Substitutions in a minibinder against a bdelloid PRELI/MSF1 protein

The target is a PRELI/MSF1 domain-containing protein from Bdelloidea. Its site spans helices, strands and loops, combining nonpolar patches with several arginines, and is met by two helices of a 63-residue minibinder. All structures and binding outcomes here are computed rather than measured.

Target sequence: MFLSEFLISTFIFVYVSFDSHDWATVVTAALNKYPNPVSPSVIGCDVVDRTLQPSGVIQSHRLLLANWGIAPALNKIFNMSELGYASEHSTIDARRRVMTARTRNLTLNRFINIEERLEYTQHPTDSTKTLLKQEATINVENVPLTSYVETLVAKTLNTNATKGRLAMEWVIKRMRTVPTADATENLAL

Starting binder sequence: HKLTPKEAEEKRLRKLIEQMKAYSKVVKKYTNSKDKKIRRVARIQYDAAERSIFVNKGILAAV

Predicted starting complex, target first:
């Protein structure tokens, strides 16, 4: 029921409330998300561009280097490195209390196209809470067993999305704890 | 005295900014670590912390 006859794609949608965290806290955690021990796959993060618009909106473009975390069988099928690049474009609008991030894989995009959109908003009726809208699309083309590959990718994304939300809670906890000199091992994670 | 919603938000933001400043100060010490892995992670964390301080000061000004 998640596949069409004309295009092989999967849509993932998650709507989550952070009932104990206000918008600014969640935005801060998102900015400080990597590295973390819950989702250790992101090993590189390069800021390509940052722009402060006259409206006060902050735009950023990052390149992420990560172990894909996609099933090891896909690495063998594509005869590829486990490492891949992704492009992230984000905006932070403090007046509207909205942060968005759009991420698209660059590696293997002729075969697997993953686009993820995260939107963090202040809860409309409770300024101490935050809403996350998370959407992802998966399109797999030009490979044998396209539906099977798409299923493996979708399972990996669901697992990674769950780990990503748990990582946010970990980061928030860390931010509330002043680091000491003995915290060097946490930095090396 | 009971804080208004605006005053409560301002207090939360100021606390968050101070927490990130303290975190940034500690991480900064490791940005020139001899251990290449620690150094790389610390530079990522320092940049992210400083960016979040800047963002949160912008949010505070908009309260």

At the start, the binder's first helix runs past target Asp22, Thr28, Arg174 and Pro179, while its second lies along target Leu187, Asn32, Leu31, Arg50 and Ile58. Each round modifies the current lead, meaning the best design so far, and is compared with it.

Round 1 tries Asp47Glu+Ala48Tyr in the second helix, where Asp47 forms a salt bridge with target Arg50 and Ala48 rests against target Asn32. The variant is a much poorer predicted binder, with no reliable bound arrangement. A tyrosine ring may not fit where a methyl group sat, though the longer acid could also contribute.

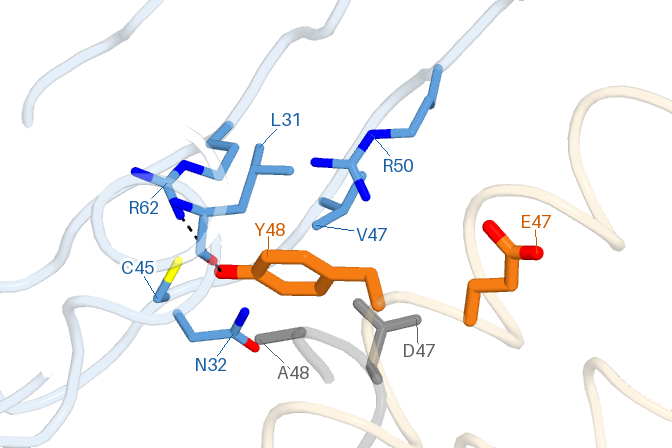
Asp47Glu+Ala48Tyr, with old side chains in gray, new ones in orange, and target residues including Asn32 and Arg50 in blue. Dashes in these pictures mark polar contacts in a single prediction; some don't hold up in repeat predictions, and the text doesn't count them.

Round 2 makes Tyr23Leu in the first helix. Tyr23 hydrogen-bonds to target Arg174 and lies against both it and target Pro179. Predicted affinity is higher, and this becomes the current lead. Leu23 still touches Arg174, which now hydrogen-bonds to binder Gln45. Binder Tyr30 gains a bond to the backbone of target Ala183, while binder Val41 leaves target Pro35 and Leu187. Removing the tyrosine may free the arginine for a more favorable partner.

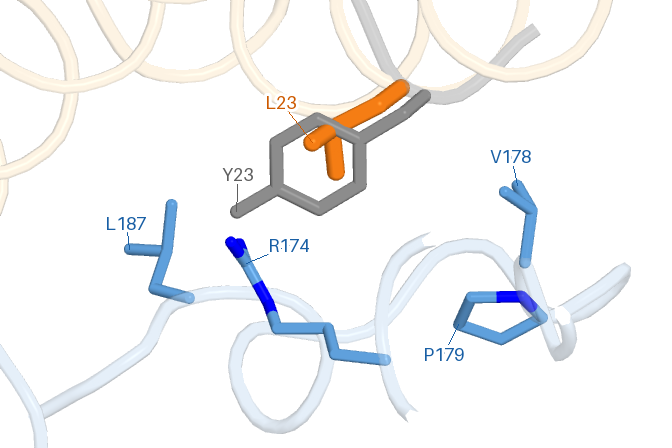
Tyr23Leu beside target Arg174, Val178 and Pro179.

In round 3, Ser52Ala+Asn56His changes two polar residues of the second helix, which hydrogen-bond to target Asn32 and Thr28, respectively. Predicted affinity is far lower, and the binder cannot be placed with confidence. Alanine lacks the hydroxyl that bonded to Asn32, a plausible cost, but histidine's bulk may matter too.

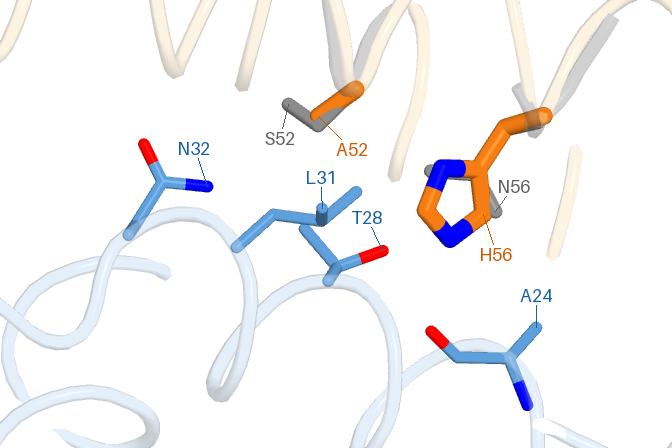
Ser52Ala+Asn56His overlaid on the earlier pose, near target Thr28 and Asn32.

Round 4 tests Gln45Ile+Ala48His. Gln45, on the second helix, bonds to target Arg174 and contacts target Leu187 and Ala188; Ala48 meets target Asn32. This is a much poorer predicted binder. No dependable complex emerges, so the loss of glutamine's hydrogen bond and crowding at position 48 are both only possibilities.

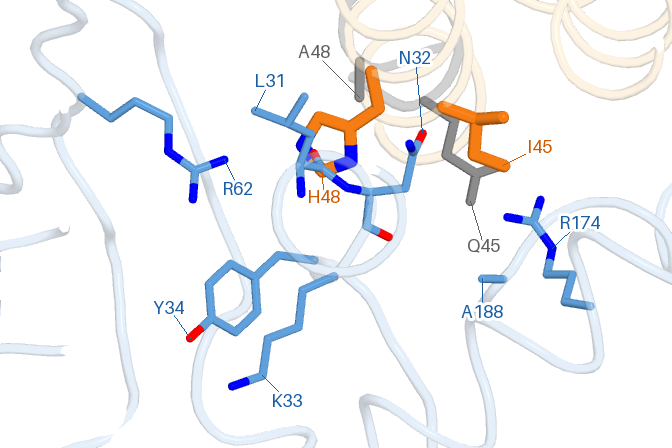
Gln45Ile+Ala48His overlaid on the earlier pose, with target Asn32, Arg174 and Ala188.

Round 5 brings Ile44Leu+Ala49Gln to the same helix. Ile44 grazes target Tyr34, Pro35 and Cys45, and the backbone of Ala49 hydrogen-bonds to target Asn32. Predicted affinity comes out much lower. Leu44 remains marginal, while Gln49 only brushes target Asn32 and Arg174, without the backbone bond. Disturbed bonding to Asn32 may be responsible, although neither substitution is tested alone.

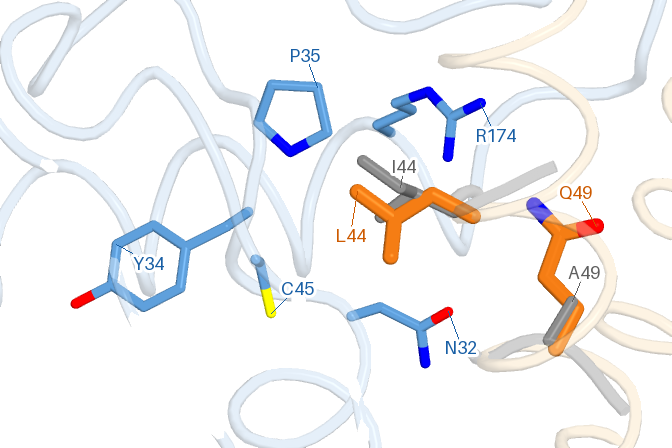
Ile44Leu+Ala49Gln among target Asn32, Pro35, Cys45 and Arg174.

Round 6 is Arg12Ser+Ala48His. Arg12, on the first helix, forms a salt bridge with target Asp22, and Ala48 sits against target Asn32. The result is a far poorer predicted binder. Ser12 scarcely reaches Asp22, whereas His48 contacts target Asn32 and Cys45 and bonds to the backbone of target Tyr34. Binder Tyr30 loses its bond to target Ala183. The new contacts apparently cannot offset the missing salt bridge, the cost of accommodating histidine, or both.

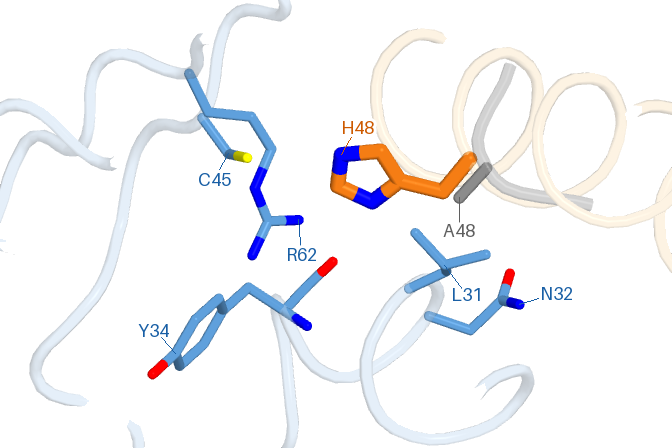
Ala48His with target Asn32, Tyr34 and Cys45.

Round 7 makes Arg40Lys, at a second-helix residue in faint contact with target Gly44. Predicted affinity is lower. Lys40 skims target Ile43 and binder Val41 regains target Leu187, but the hydrogen bonds from binder Tyr30 to target Ala183 and from binder Ala49 to target Asn32 disappear. The charge is unchanged, and the local contacts do not explain the decline.

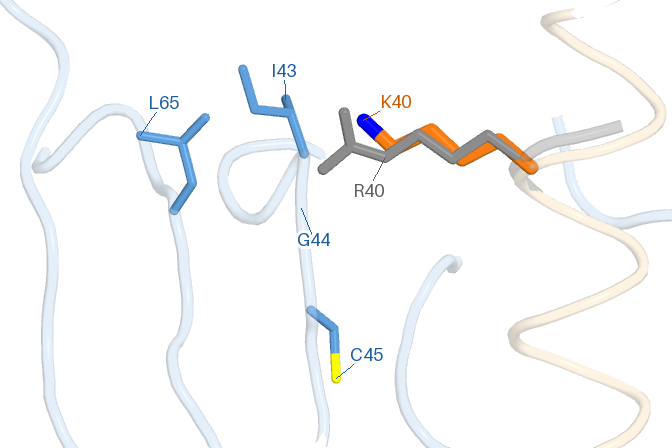
Arg40Lys next to target Ile43, Gly44 and Cys45.

Round 8 tries Gln45Phe alone, replacing the side chain that bonds to target Arg174 and touches target Leu187 and Ala188. It gives a much poorer predicted binder, with no trustworthy placement. Phenylalanine's ring cannot make a conventional hydrogen bond, which suggests that nonpolar bulk alone is insufficient here.

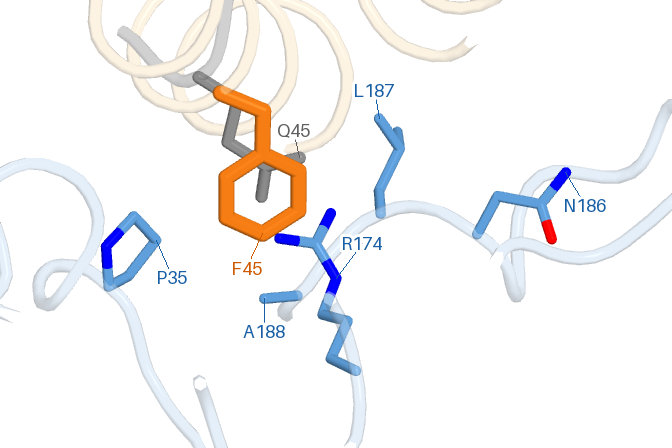
Gln45Phe overlaid on the earlier pose, near target Pro35, Arg174 and Leu187.

In round 9, Ala42Met+Ala48Arg enlarges two second-helix alanines, the former just reaching target Leu187 and the latter lying against target Asn32. Predicted affinity is far lower. The modelled complex is too uncertain to assign contacts, but arginine could be crowded at position 48 or repelled by nearby target Arg62. Methionine's share is unknown.

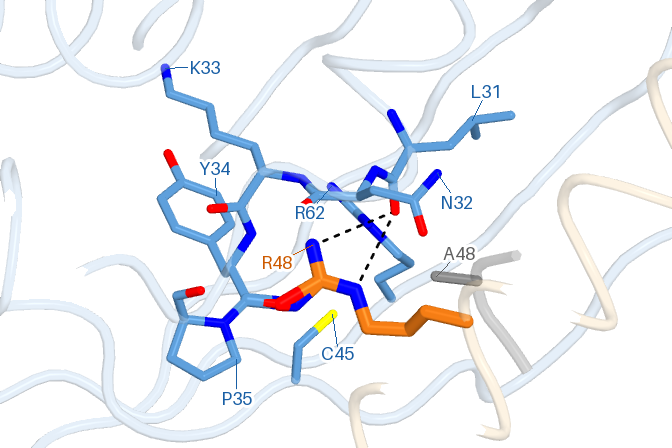
Ala48Arg with target Asn32, Tyr34 and Arg62.

Round 10 tests Ala49Ile+Gly58Val. Ala49 bonds through its backbone to target Asn32, and Gly58, further along the second helix, has no consistent partner. The pair yields a better predicted binder and joins Tyr23Leu in the current lead. Ile49 keeps the backbone bond, and binder Val58 meets target Ile58 as binder Phe54 leaves it. Binder Leu13 gains target Ala24, and binder Gln45 adds a bond to the backbone of target Leu187. Extra nonpolar contact and the replacement of a flexible glycine may both help, but the credit cannot be divided.

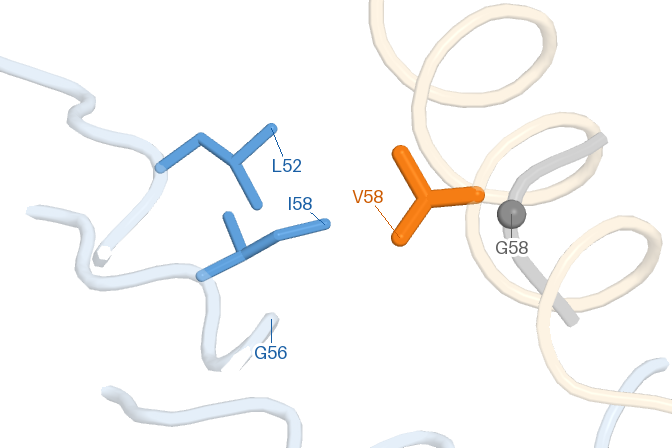
Gly58Val facing target Leu52, Gly56 and Ile58.

Round 11 alters both helices with Leu16Phe+Arg51Pro. Leu16 contacts target Ala24 and Thr28; Arg51 lies against target Val47 and the like-charged target Arg50. Predicted affinity is lower. The binder shifts, leaving Phe16 on Thr28 and Pro51 on target Leu31 and Arg50. Binder Glu9 loses its salt bridge with target Arg97 and approaches the negative target Asp22. Proline may distort the helix, or the larger phenylalanine may displace the binder.

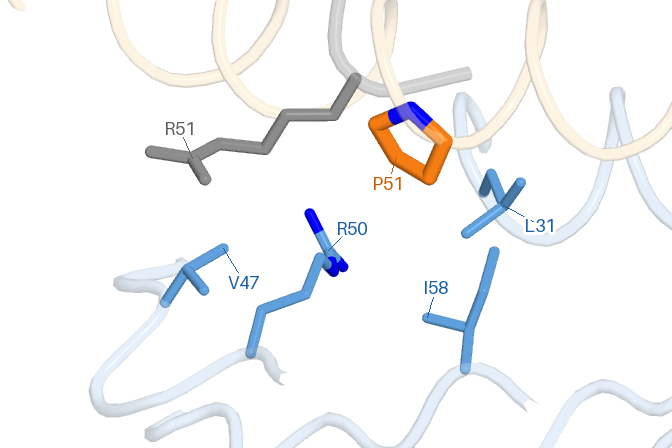
Arg51Pro near target Leu31, Val47 and Arg50.

Round 12 is Gln19Val+Val63Glu. Gln19, in the first helix, lightly touches target Met175 and Arg176, and the terminal Val63 grazes target Arg97. This variant is a much poorer predicted binder and finds no reliable position. Such faint contacts do not explain so large a change, though valine's modest helix propensity could play a part.

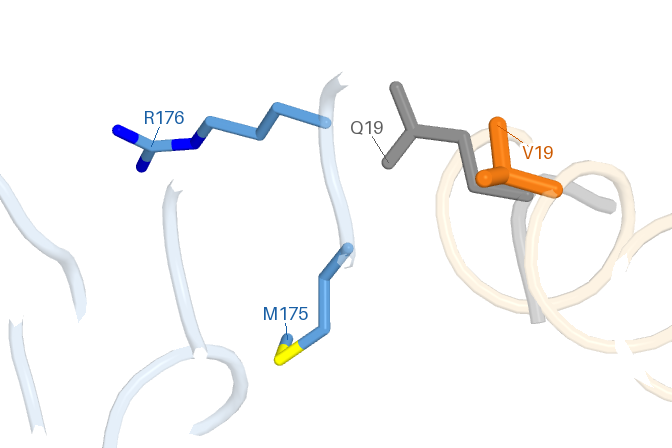
Gln19Val overlaid on the earlier pose, beside target Met175 and Arg176.

Round 13 tries Val26Glu+Asn56Leu. Val26, on the first helix, contacts target Pro179 and Asn186, and Asn56 hydrogen-bonds to target Thr28. Predicted affinity is about the same, so the current lead stays. Glu26 still meets Pro179, while Leu56 only brushes target Ala24 and Thr28. The bond to Thr28 appears dispensable, at least in this pairing, which points tentatively to Ser52Ala or histidine's shape in round 3.

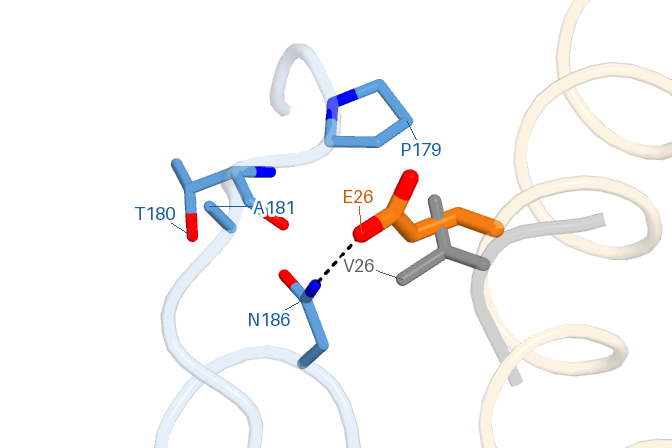
Val26Glu with target Pro179, Ala181 and Asn186.

Round 14 makes Gln45Ile+Ala48Leu. Gln45 now bonds to both target Arg174 and the backbone of target Leu187, and Ala48 still touches target Asn32. Predicted affinity is much lower, with no credible bound structure. As in round 4, lost hydrogen bonding and added bulk beside Asn32 are likely but inseparable causes.

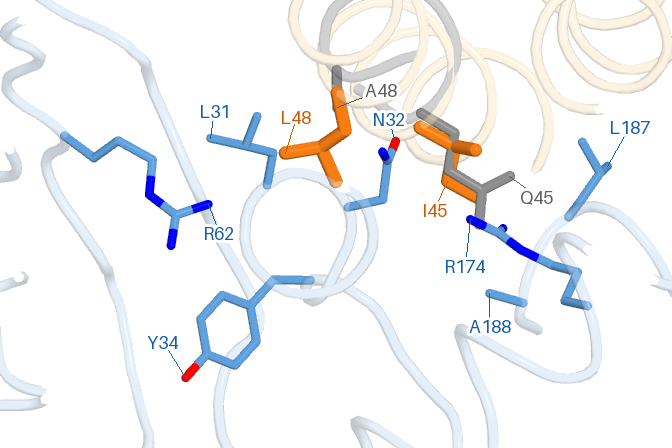
Gln45Ile+Ala48Leu overlaid on the earlier pose, with target Asn32, Arg174 and Leu187.

Round 15 tests Gln45Trp+Arg51Phe. Gln45 holds its bonds to target Arg174 and Leu187, while Arg51 contacts target Val47 and sits close to the positive target Arg50. The variant is a better predicted binder, and both substitutions are kept. Trp45 hydrogen-bonds to the backbone of target Pro35 and nestles among target Pro35, Trp170, Arg174 and Leu187. Phe51 lies against target Leu31, Arg50 and Ile58. Unlike isoleucine or phenylalanine, tryptophan has a ring NH, which may let it pack while still bonding. Phe51 probably relieves charge repulsion, and either substitution could drive the gain.

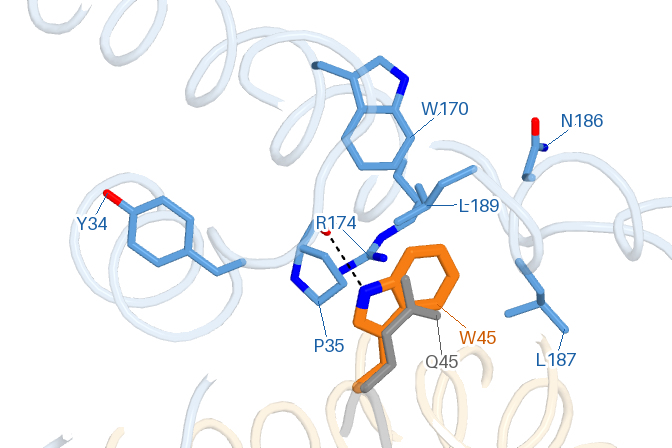
Gln45Trp among target Pro35, Trp170, Arg174 and Leu187.

The best design overall carries Tyr23Leu+Gln45Trp+Ala49Ile+Arg51Phe+Gly58Val. It is a far better predicted binder than the start, with a confidently modelled interface.

Final binder sequence: HKLTPKEAEEKRLRKLIEQMKALSKVVKKYTNSKDKKIRRVARIWYDAIEFSIFVNKVILAAV

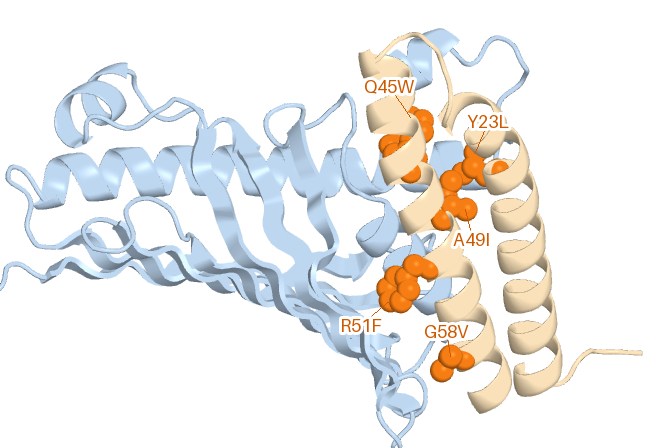
The final complex, with the target pale blue, the binder pale orange and side chains that differ from the start as orange spheres.

The predictions favor a second helix with nonpolar side chains around a few polar contacts. Binder position 45 seems to need a side chain that both packs and hydrogen-bonds, as tryptophan does at target Pro35. Binder Phe51, Val55, Val58 and Ile59 cover the patch formed by target Leu31, Ile58, Ile92 and Trp23. Around target Asn32, the favored arrangement is a small residue at binder position 48, a backbone hydrogen bond from 49 and a serine hydroxyl at 52.

On the first helix, the predictions favor leucine over tyrosine at 23, with binder Leu16 and Met20 against target Thr28. The best design also retains salt bridges from binder Glu9, Arg12 and Asp47 to target Arg97, Asp22 and Arg50, respectively.

The clearest choices to avoid are phenylalanine at binder position 45 and, less severely, lysine at 40. On evidence from paired substitutions only, the predictions also disfavor isoleucine at 45, larger residues at 48, glutamine at 49, proline at 51, and the loss of binder Arg12 or Ser52.